Biochemist: Which surface of the target does the binder cover?

Structural biologist: A loop rich in aromatics and prolines, plus the neighboring strands, on cystatin-A1-like isoform X1 from Engystomops pustulosus. The structures are computed, so every effect on binding is a prediction, not a measurement.

Biochemist: The target sequence, possibly a single domain, is: MAGAHFALLFLLAVIPGHRTYEYEEPYFPYDLLGPELPGDLEIQDFCDSVKTQFLKQSKVRAKKYQVVSYKENISAGMIYYVKVWLGGIQYAHLRIYKPLPYTGLKPSLDGFQLGKRRRDPIDYIKTL

The starting antibody Fv is: VH: QVQLVQSGAEVKKPGESLKISCKGSGYNVNDYPIGWVRQKPGKGLEWVGIISFKFLVPRYSPSFQGLVTFSADKSSSTAYLQWSSLQASDTAIYYCARVYKDRDKIRLDVWGQGTTVTVSS VL: QSVLTQPPSASGTPGQRVTISCSGGSSNIGINYVNWYQQLPATAPKLLIYNNNQRASGVSDRFSGSKSGTSASLAISGLQSVDEADYFCAAPDDNLKTYLFGGGTKLTVL

Where do they meet?

Structural biologist: With each chain numbered sequentially, VL CDR-L3 lies against target Y27, F28 and P29. VH CDR-H2 covers target Y30, G34, P35, E72, I74 and M78, while CDR-H3 hydrogen-bonds along target I74 to A76.

Biochemist: Is the VH P33->A / VL N32->E / VL K97->P variant worth synthesizing for tighter binding?

Structural biologist: Yes, the prediction improves, making it the best design so far. In CDR-L1, VL N32 only grazes target Y27, whereas glutamate hydrogen-bonds to target Y30 and forms a salt bridge with K126. VL P97 adds target F28 to the lysine's P29 contact, and VH A33 stays against target L32. Charge pairing and ring packing plausibly help, but no replacement is isolated.

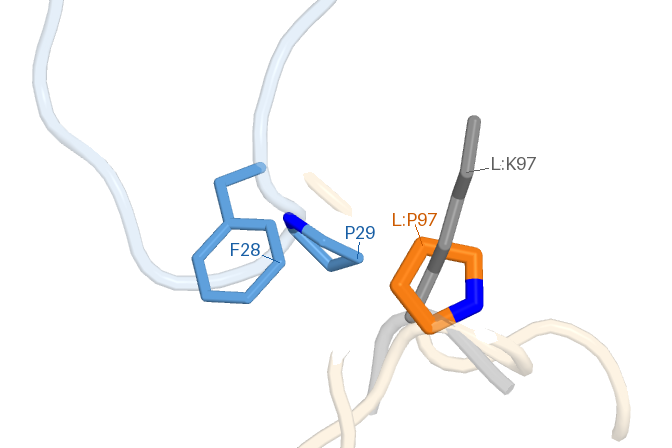
VL K97->P beside target F28 and P29, with the old side chain gray, the new one orange and target residues blue. The close-ups each come from a single predicted structure, whose polar contacts are dashed; some don't hold up in repeat predictions, and the text doesn't count them.

Biochemist: Is VH D31->E / S52->V / F55->M a weaker or stronger partner?

Structural biologist: Much weaker, the model suggests, with no reliable pose. VH D31 and S52 have only marginal contacts, but VH F55 in CDR-H2 spreads over target L32 to P35, E72 and I74. Losing that flat ring is a possible cause.

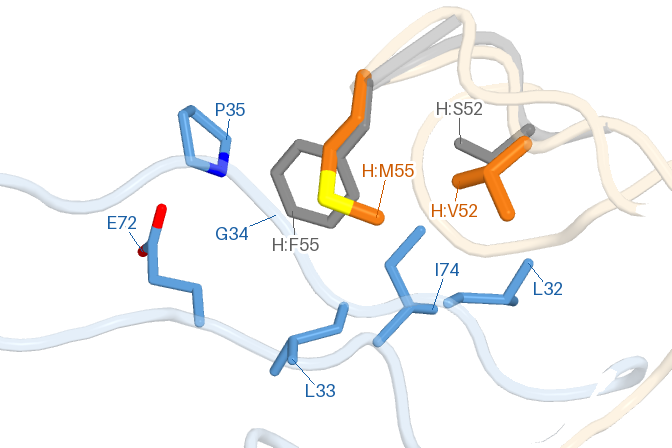
VH F55->M and S52->V near target L32 to P35, E72 and I74.

Biochemist: Does VH I50->L / K101->Y / R103->K make the binder stickier?

Structural biologist: No, it is predicted to be far less sticky and cannot be placed confidently. In the best design so far, VH I50 rests on target Y30 and L32, VH K101 pairs with target D31, and VH R103 lies against target I79 and Y97. Three contact sites change together, so the cause is unclear.

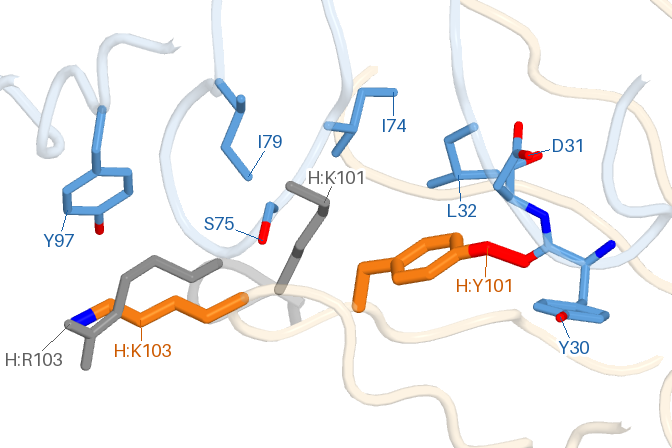
VH K101->Y and R103->K near target D31, I74, I79 and Y97.

Biochemist: Would VH K54->I be worth making?

Structural biologist: No, it is predicted to bind worse. Both side chains lean on target I74 from CDR-H2, and VH Y100 even gains a contact with target A76, so the contacts don't explain the decline.

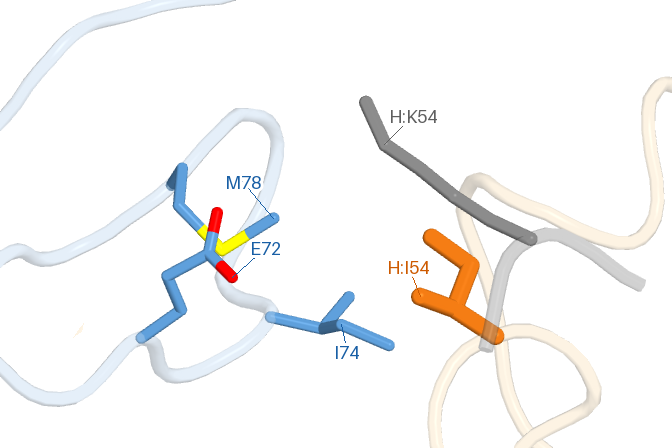
VH K54->I beside target E72, I74 and M78.

Biochemist: Is VL P92->I / D93->L / D94->E weaker or stronger?

Structural biologist: Far weaker in the prediction, without a trustworthy pose. VL P92 sits against target Y30, VL D93 brushes target F28, and VL D94 both contacts F28 and pairs with target K126. Glutamate keeps the charge, but its extra length or the lost proline could upset CDR-L3.

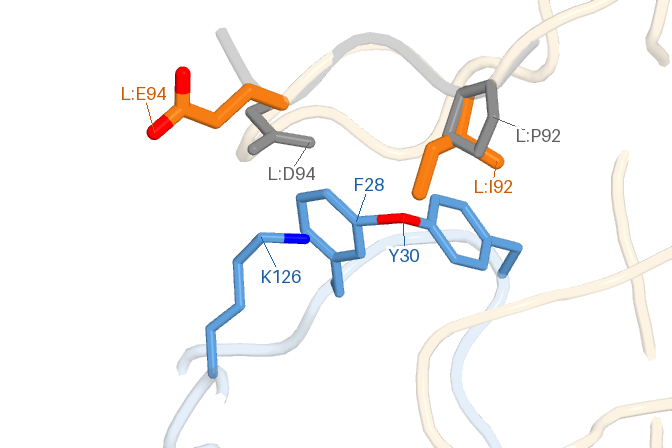
VL D94->E and P92->I near target F28, Y30 and K126.

Biochemist: Is VH S52->F / VH D104->L / VL P92->L any stickier?

Structural biologist: No, predicted binding falls sharply and the placement is uncertain. VH D104 in CDR-H3 forms a salt bridge with target R95 and hydrogen bonds with Y124 and T127, which leucine's side chain cannot do. The added bulk at VH 52 or the loss of VL P92 may also matter.

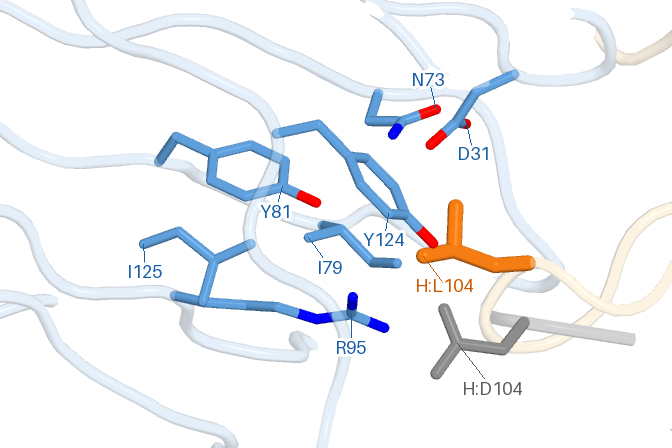
VH D104->L near target I79, R95 and Y124.

Biochemist: Does VH F55->Q merit synthesis?

Structural biologist: No, it is expected to bind far worse, and no dependable pose emerges. This replacement stands alone, so the position clearly matters to the model. A flexible, polar amide probably cannot match the ring's packing across target L32 to P35 and I74.

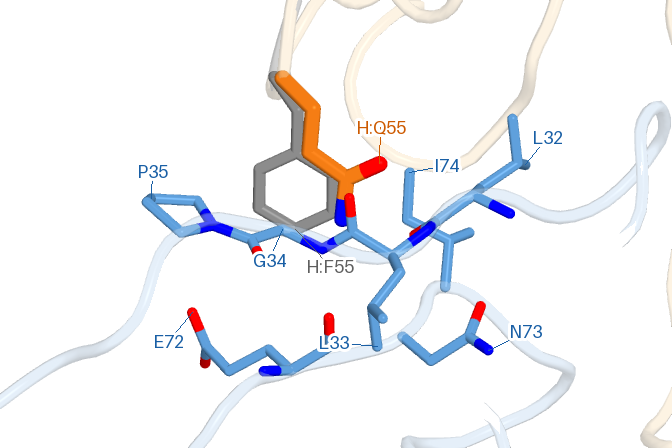
VH F55->Q beside target L32 to P35 and E72 to I74.

Biochemist: Does VH K101->I give a weaker or stronger partner?

Structural biologist: Much stronger, by prediction, and it becomes the best design so far. The CDR-H3 lysine has a salt bridge to target D31 and hydrogen bonds to N73 and the I74 backbone. Isoleucine gives those up, nestles against target I74 and keeps the backbone hydrogen bond with A76. Meanwhile VH R59 bonds to the target D31 backbone and VH V57 reaches target L32, although VH A33 leaves L32 and VH F55 leaves I74. I infer that a compact hydrophobe suits this spot while target D31 finds another partner.

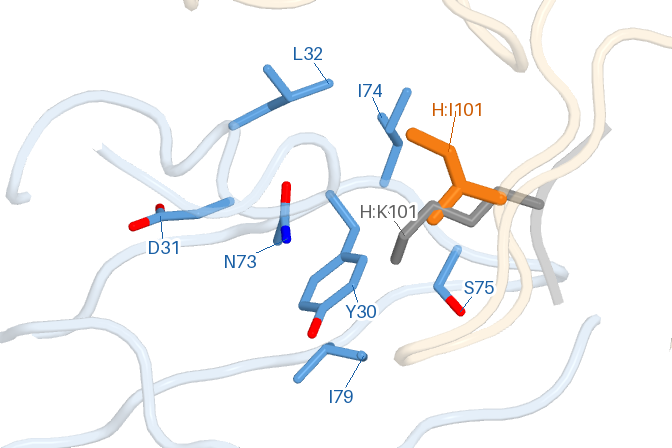
VH K101->I near target D31, N73 and I74.

Biochemist: With that carried forward, does VL T98->G add stickiness?

Structural biologist: No, it is modeled as about equally sticky, so threonine stays. The threonine just brushes target P29, while glycine makes a backbone hydrogen bond with target Y27, as VH Y60 now does too. But VH I50 loses target P29 and VL P97 loses target F28, so the changes may cancel.

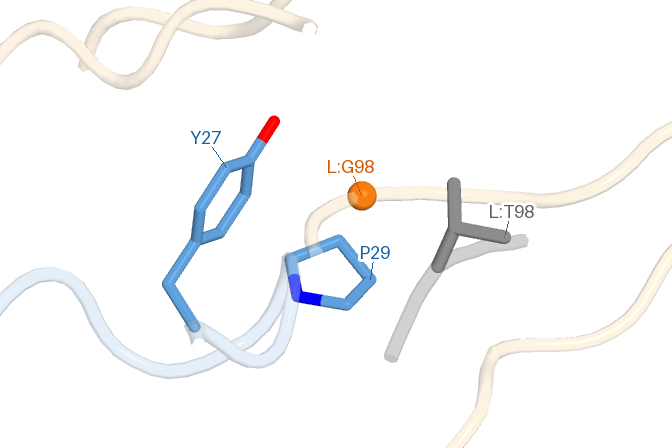
VL T98->G beside target Y27 and P29.

Biochemist: Is VH F55->W / VH D102->S / VL P97->I worth synthesizing?

Structural biologist: No, the model rates it far worse and settles on no convincing pose. VH F55 at this stage touches target G34, E72 and N73, VH D102 touches target A76, and VL P97 lies along target P26 to F28. Tryptophan may be too large, or CDR-L3 may need its proline.

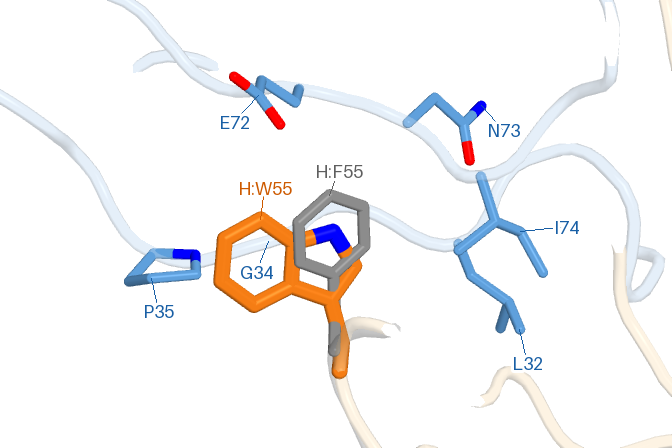
VH F55->W near target G34, E72 and N73.

Biochemist: Is VH I106->T weaker or stronger?

Structural biologist: Weaker, the prediction says. This CDR-H3 isoleucine covers target P29 and Y30, while threonine reaches only Y30, and VH D104 loses its hydrogen bond to the target T127 backbone. The smaller, polar side chain probably covers the two rings less well.

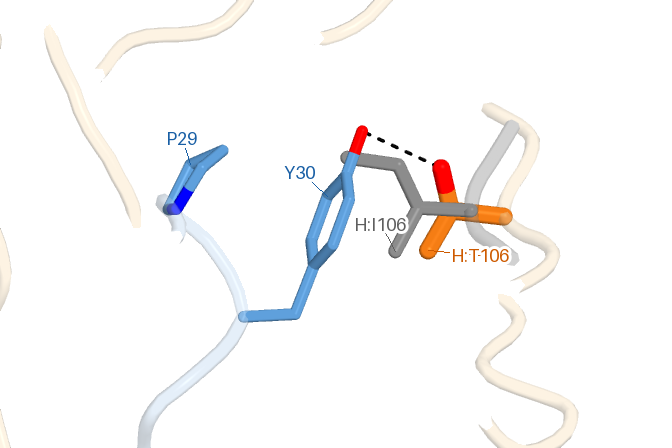
VH I106->T beside target P29 and Y30.

Biochemist: Does VH K54->Y / VH I101->T / VL Y99->V stick better?

Structural biologist: No, it is computed to be much less sticky, with its position unresolved. VH K54 contacts target I74 and M78, VH I101 also meets I74, and VL Y99 only skims target P29. Threonine keeps the branching at VH 101 but is less hydrophobic, which could hurt, as could either other replacement.

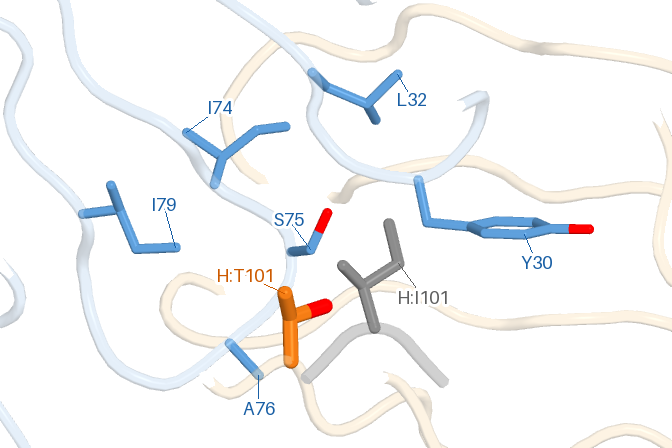
VH I101->T near target I74, S75 and A76.

Biochemist: Should VL L96->M be synthesized?

Structural biologist: Probably not; predicted binding looks unchanged, and leucine stays. Either side chain hardly reaches target P26, so this CDR-L3 position likely contributes little.

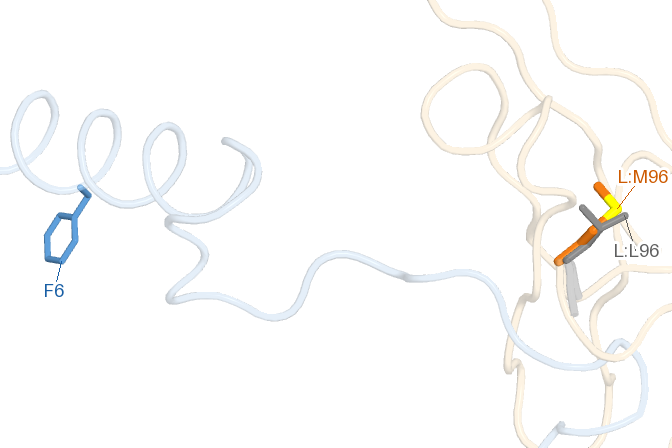
VL L96->M shown with target F6.

Biochemist: Is VH Y32->M / I50->Y / R103->Q a weaker or stronger partner?

Structural biologist: Far weaker, it appears, as the model cannot dock it reliably. VH Y32 only grazes target I74, but tyrosine could crowd the space VH I50 fills against target P29 and L32. Glutamine at VH 103 could keep the backbone bond to target S75, yet may not match arginine's reach over I79 and Y97. Neither explanation is tested alone.

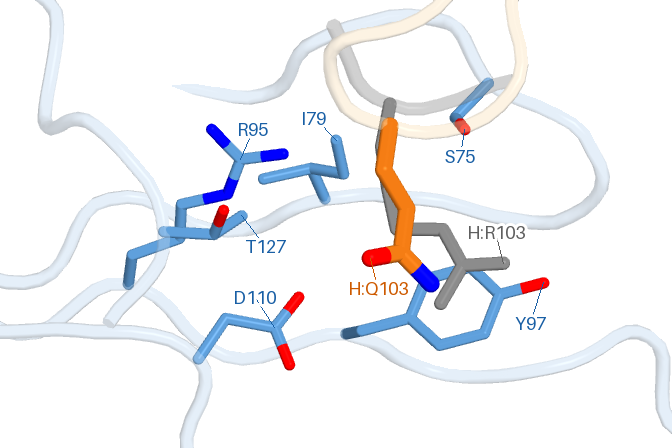
VH R103->Q near target S75, I79 and Y97.

Biochemist: Does VH F55->Y / VH D104->F / VL L96->I make it stickier?

Structural biologist: No, expected binding is far poorer, with no credible pose. Phenylalanine at VH 104 removes the carboxylate that engages target R95, Y124 and T127. That seems a likelier cause than the peripheral VL 96, although the added hydroxyl at VH 55, near target G34 and E72, could contribute.

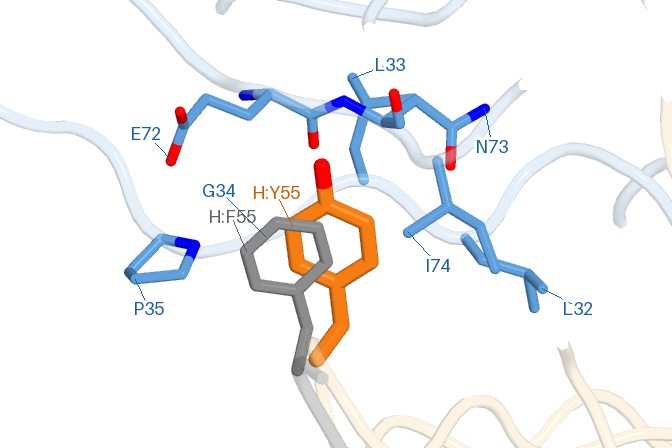
VH F55->Y near target G34, E72 and N73.

Biochemist: Which design is best overall?

Structural biologist: The one carrying VH P33->A / VH K101->I / VL N32->E / VL K97->P. It is predicted to bind far better than the start, with a moderately confident interface.

Its sequence is: VH: QVQLVQSGAEVKKPGESLKISCKGSGYNVNDYAIGWVRQKPGKGLEWVGIISFKFLVPRYSPSFQGLVTFSADKSSSTAYLQWSSLQASDTAIYYCARVYIDRDKIRLDVWGQGTTVTVSS VL: QSVLTQPPSASGTPGQRVTISCSGGSSNIGIEYVNWYQQLPATAPKLLIYNNNQRASGVSDRFSGSKSGTSASLAISGLQSVDEADYFCAAPDDNLPTYLFGGGTKLTVL

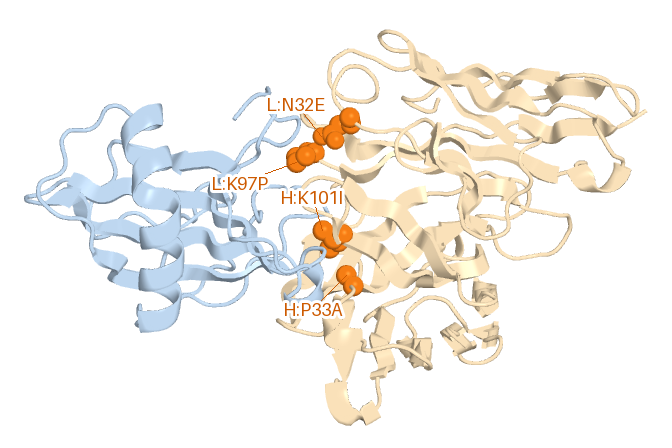
The final complex, with the target pale blue, the binder pale orange and side chains that differ from the start as orange spheres.

Biochemist: So what does this target want from a binder?

Structural biologist: The predictions favor hydrophobic packing supported by charge pairs. Single replacements support isoleucine at VH 101 against target I74, isoleucine at VH 106 over target P29 and Y30, phenylalanine at VH 55 by target G34, and lysine over isoleucine at VH 54.

The modeled contacts also favor acids at VH 104 for target R95 and at VL 32 and 94 for target K126. They support arginines at VH 59 for target D31 and VH 103 for target I79 and Y97, with VH I50 and the prolines at VL 92 and 97 against the aromatic loop. None of these is tested singly.

Avoid glutamine at VH 55 and threonine at VH 106, and be wary of changing several established contacts at once. The replacements at VL 96 and 98 offer no predicted gain.